Biochemist: How does a binder grip a mostly helical patch of aromatic and aliphatic side chains, with few polar groups to hold it in register? That is the problem posed by this DUF4367 domain-containing protein from the Bacteroidota/Chlorobiota group.

The target is: MKDIITLFLLIFISYNFGYSQLNTIDSFEIKLSEIPTEYISHDKLECRSIQSNLLYESPEMYSFILGNVIEKRFQTFEYEATKGSILYFEFDKEAEKGKGFIESLLWGATESNEAHPEIVITKGNVLIVLSFPYQSEIGITLSEILNDKLKDL

The starting minibinder, of 72 residues, is: NSAAREELRKHARKASEAEQIVADVEAKYRRRRDSGNPDEEDVRKYYEFLQAVKDVAVRRRREYERAAAENQ

Structural biologist: Every structure and effect here is a prediction, with no measurement behind it. All substitutions are in the binder, and each mutant is built on and compared with the incumbent, the best design so far.

Biochemist: What does R9A do in helix 1?

Structural biologist: It is predicted to be neutral, so the incumbent stays. Neither side chain engages the target steadily. Binder K28 loses its contact with target F64, at no evident cost.

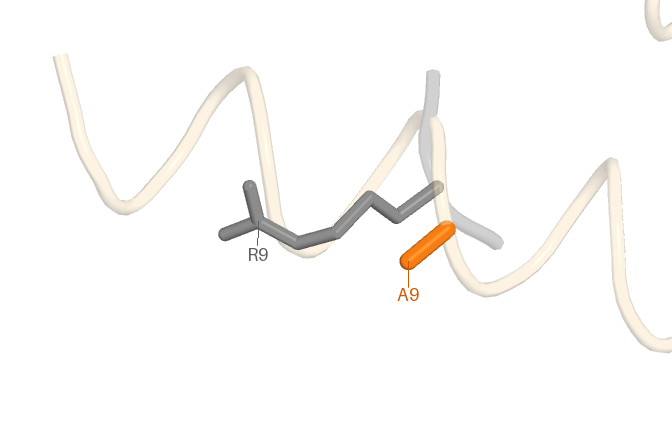
R9A is shown with the old side chain gray and the new one orange; target residues, blue in other close-ups, are too distant to appear. Throughout, dashed lines are the polar contacts of just the one model drawn; some don't hold up in repeat predictions, and the text doesn't count them.

Biochemist: And I21W in helix 1 with V56I in helix 2?

Structural biologist: Predicted binding is far weaker. I21 rests against target F101, and V56 against target F101, S104 and L105, but the mutant cannot be placed reliably. Crowding is plausible, though neither substitution can be singled out.

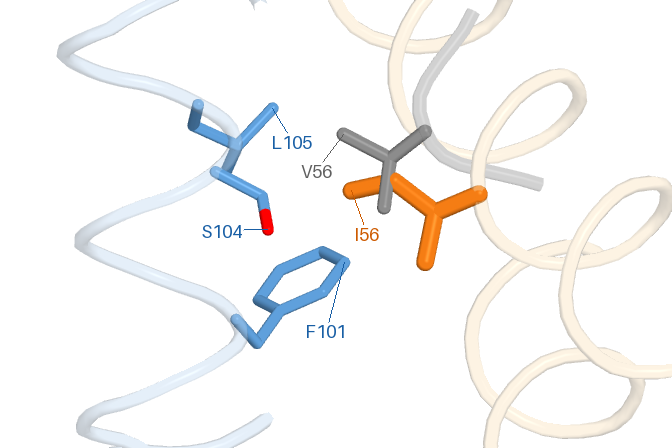
V56I is shown with target F101, S104 and L105.

Biochemist: What if V56I accompanies F49W, also in helix 2?

Structural biologist: The pair is predicted to be strongly deleterious. F49 lies against target M61 and Y62, and with both positions enlarged no trustworthy arrangement emerges. Either side chain might be too bulky.

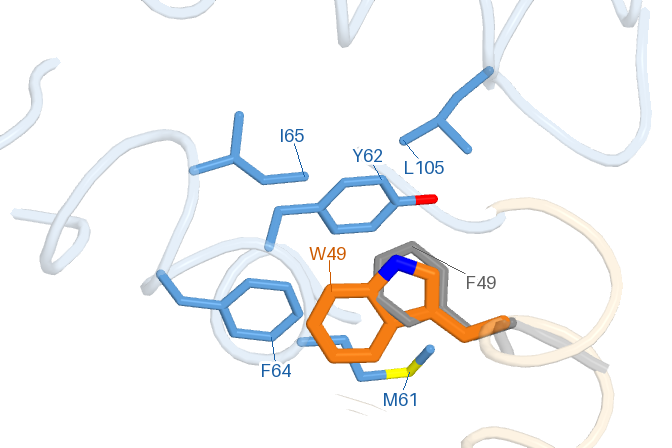
F49W is overlaid on the incumbent's pose beside target M61, Y62, F64, I65 and L105.

Biochemist: How about A18I in helix 1?

Structural biologist: The modelled interaction gets weaker. Isoleucine touches target F101 as alanine does, but binder I21 loses that ring, and binder V25 and K28 lose target F64. The branched side chain may prop the helix away.

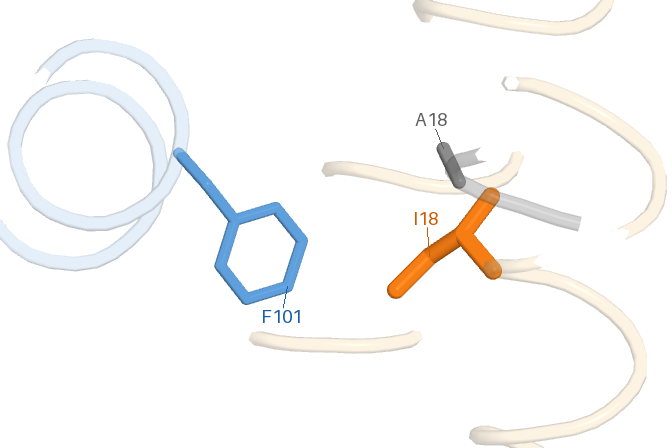
A18I is shown beside target F101.

Biochemist: What happens with F49E?

Structural biologist: Predicted binding is greatly reduced. Glutamate keeps target M61 and Y62, reaches target L54 and hydrogen-bonds to Y62. Binder E17 also forms a salt bridge with target K97. However, binder E17 and Q20 replace V25 and K28 on target F64, suggesting a shifted helix. The new polar bonds apparently cannot repay swapping an aromatic ring for a charge in greasy surroundings.

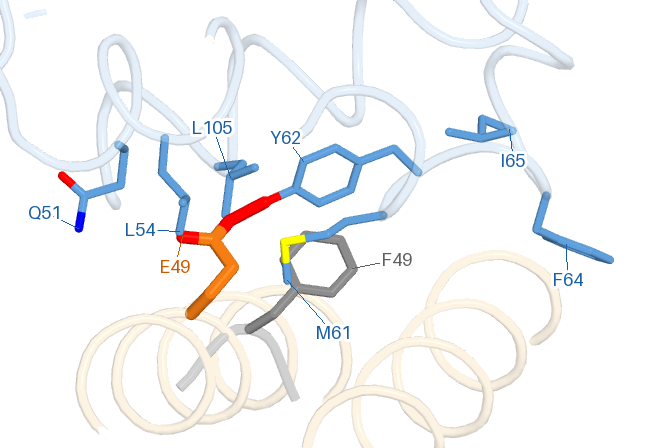
F49E is shown among target residues including L54, M61 and Y62.

Biochemist: And Y46W in helix 2?

Structural biologist: Predicted binding is improved, and this mutant becomes the incumbent. Both rings lie on target M61, but the broader indole may cover the methionine more fully.

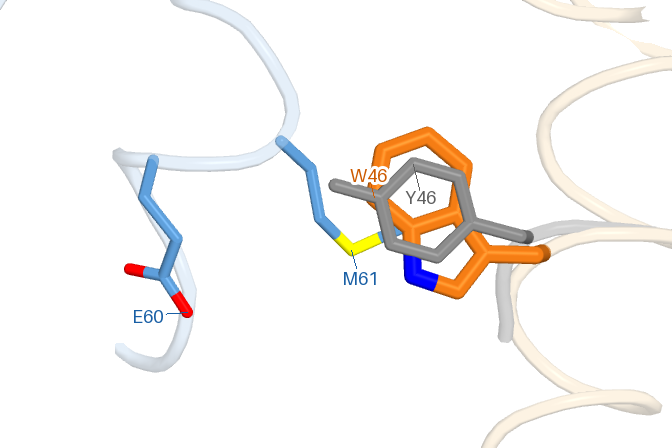
Y46W is shown with target E60 and M61.

Biochemist: What about V53T with R60W, further along that helix?

Structural biologist: The modelled interaction gets stronger, so both join W46 in the incumbent. Position 53 touches target F101 before and after. R60 meets only that ring, whereas W60 spreads over target G100, F101 and S104, and binder R59 gains a hydrogen bond to S104. Wider coverage could explain the gain, but the credit belongs to the pair.

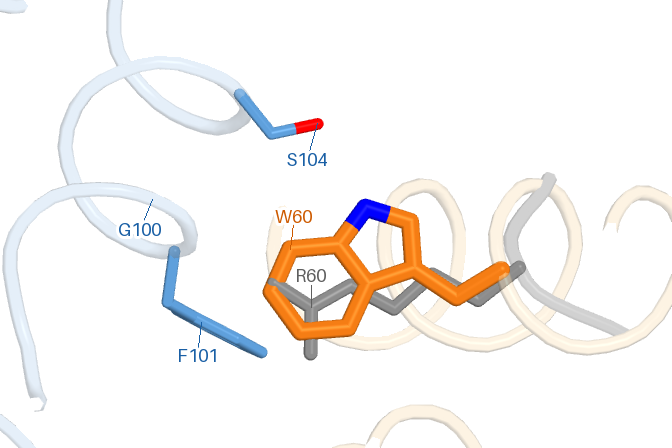
R60W is shown with target G100, F101 and S104.

Biochemist: How do E6R and K10R fare in helix 1?

Structural biologist: Predicted binding is essentially unchanged, and neither is kept. Both positions lack a stable target contact before and after, which probably explains why even a charge reversal passes unnoticed.

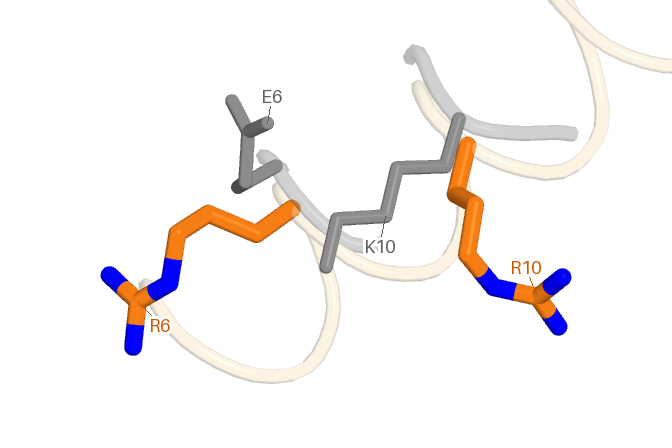
E6R and K10R are shown with no target residue near enough to draw.

Biochemist: And K28V, later in that helix?

Structural biologist: It is predicted to be neutral, so lysine stays. Both side chains lean on target F64, suggesting that this contact uses hydrocarbon and has little need of the charge.

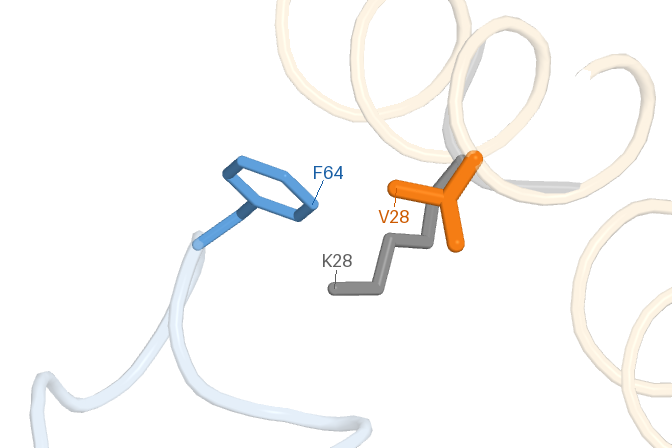
K28V is shown beside target F64.

Biochemist: What does V25F do, one turn back?

Structural biologist: It makes predicted binding much weaker. Position 25 still meets target F64, and binder A52 gains target L105, but binder A18 and I21 lose target F101 and I65, respectively. The ring may tilt helix 1 out of place.

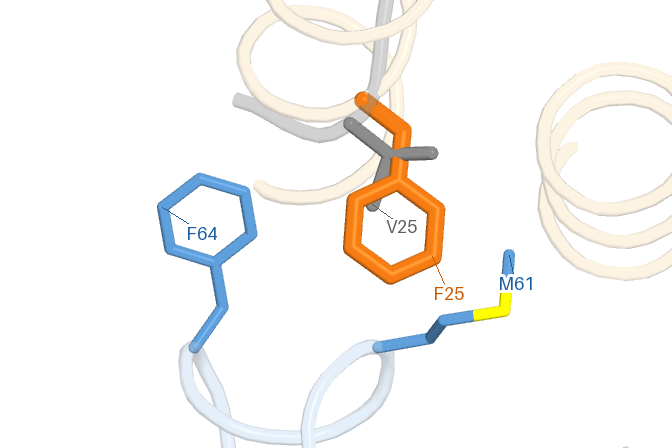
V25F is shown with target M61 and F64.

Biochemist: What about F49L together with V56D?

Structural biologist: Predicted binding is sharply reduced. Leucine retains target M61 and Y62 but misses L105, which F49 reaches in the incumbent. Aspartate hydrogen-bonds to target S104 while giving up valine's packing on target F101, S104 and L105. Lost nonpolar coverage at either position could be responsible.

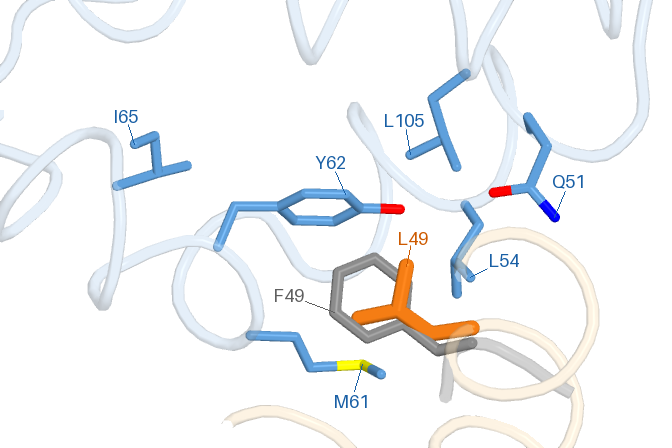
F49L is shown among target residues including M61, Y62 and L105.

Biochemist: And A52G in helix 2?

Structural biologist: The modelled interaction is about the same, and alanine stays. Either residue only grazes target L105, so the methyl seems to add little. Binder K28 again leaves target F64 without apparent penalty.

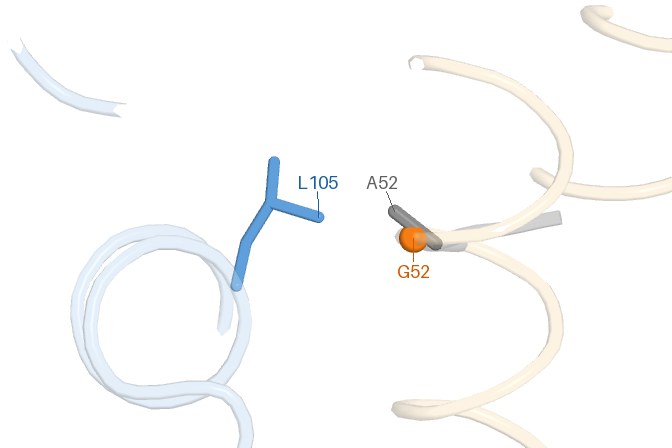
A52G is shown near target L105.

Biochemist: How does V58I compare, in the same helix?

Structural biologist: It leaves predicted binding unchanged and is not carried forward. Neither side chain has a lasting target contact, so the extra carbon presumably has nothing to cover.

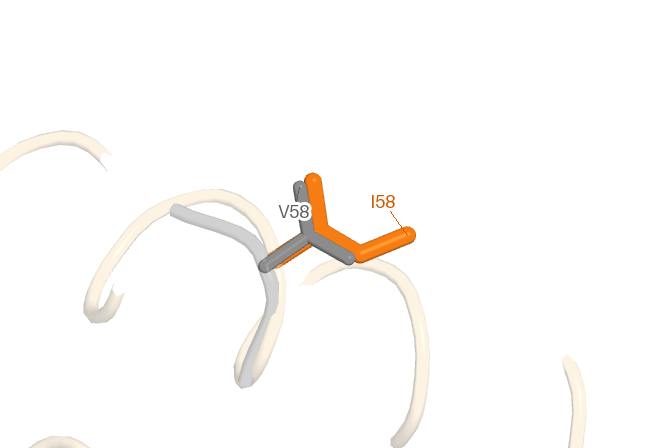
V58I is shown with no target residue in drawing range.

Biochemist: What about T53F?

Structural biologist: It is predicted to be highly deleterious. Threonine touches target F101, while phenylalanine also reaches target I65 and L105. Yet binder F49 loses L105, so the two binder rings may compete for space. Extra contacts need not mean a better fit.

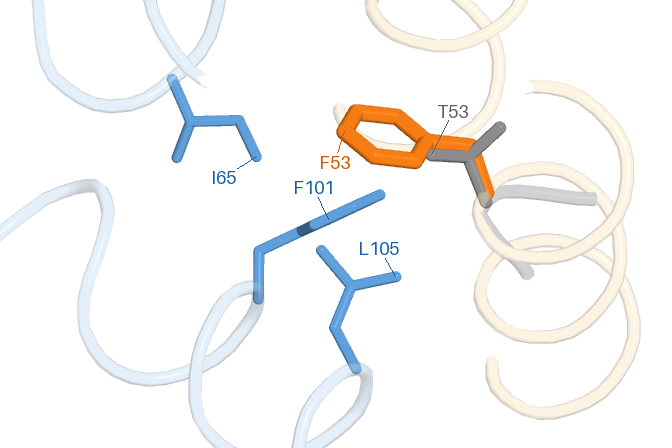
T53F is shown with target I65, F101 and L105.

Biochemist: And K45Y with F49Y, both in helix 2?

Structural biologist: The modelled interaction gets much weaker. In the incumbent, K45 hydrogen-bonds to target S58 and lies along target M61, next to binder F49. The mutant has no dependable placement, so contacts cannot reveal which tyrosine is responsible.

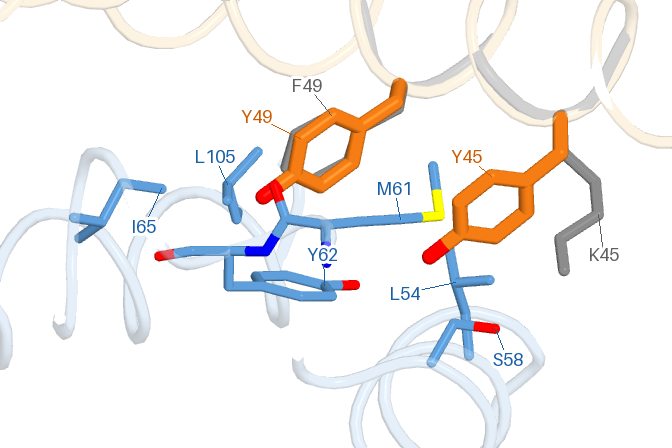
F49Y and K45Y are overlaid on the incumbent's pose near target residues including S58, M61 and Y62.

Biochemist: What does I21W do alone?

Structural biologist: Predicted binding is far weaker. Tryptophan keeps isoleucine's contacts with target I65 and F101 and adds target F64. Meanwhile binder D24 and K28 lose F64, and binder A18 loses F101, as though the indole pushes its neighbours off the surface.

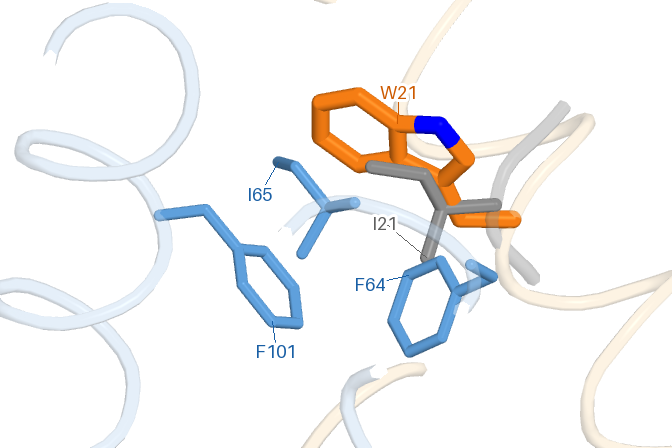
I21W is shown with target F64, I65 and F101.

Biochemist: And D24N in helix 1 with K45I?

Structural biologist: Together they are predicted to be severely deleterious. D24 rests on target F64, and K45 bonds to target S58, which an isoleucine side chain cannot do. That loss may matter, but the mutant's position is uncertain and neither substitution is isolated.

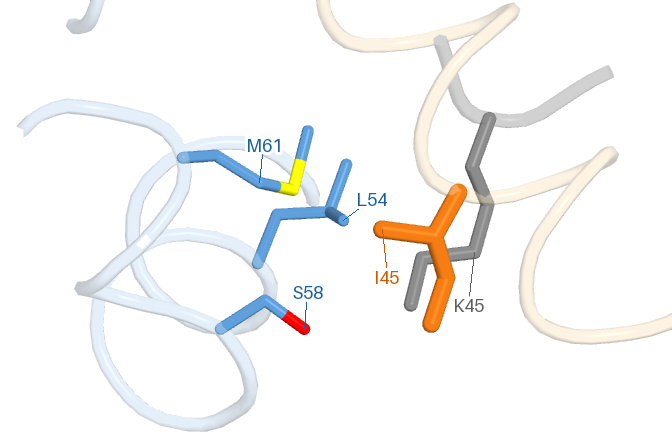
K45I is shown with target L54, S58 and M61.

Biochemist: Which design comes out best overall?

Structural biologist: The one carrying Y46W, V53T and R60W. Its interface is confidently modelled, and its predicted binding is far stronger than the starting design's.

Its sequence is: NSAAREELRKHARKASEAEQIVADVEAKYRRRRDSGNPDEEDVRKWYEFLQATKDVAVRWRREYERAAAENQ

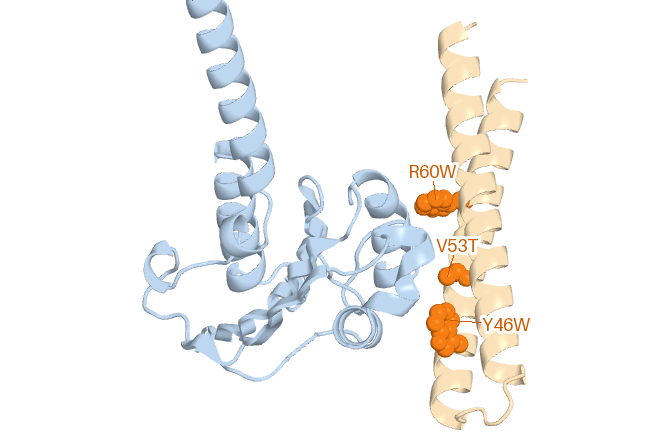
The final complex has the target pale blue, the binder pale orange, and the Y46W, V53T and R60W side chains as orange spheres.

Biochemist: What does this target want from a binder, then?

Structural biologist: The predictions favor aromatics along helix 2: W46 on target M61, F49 across target M61, Y62 and L105, and W60, introduced together with T53, over target G100, F101 and S104. Between them, compact T53 and nonpolar V56 meet target F101. Hydrogen bonds flank this core, from K45 to target S58 and from R59 to target S104 and G108, although their separate value is untested.

On helix 1, the predictions favor modest side chains, with A18, I21 and V25 fitting against the surface formed by target F64, I65 and F101. Binder position 28 accepts lysine or valine, and the substitutions away from the interface make little difference. The things to avoid are added bulk at binder positions 18, 21, 25 and 53, a negative charge at 49 and, on the less certain evidence of paired substitutions, other replacements of K45, F49 or V56.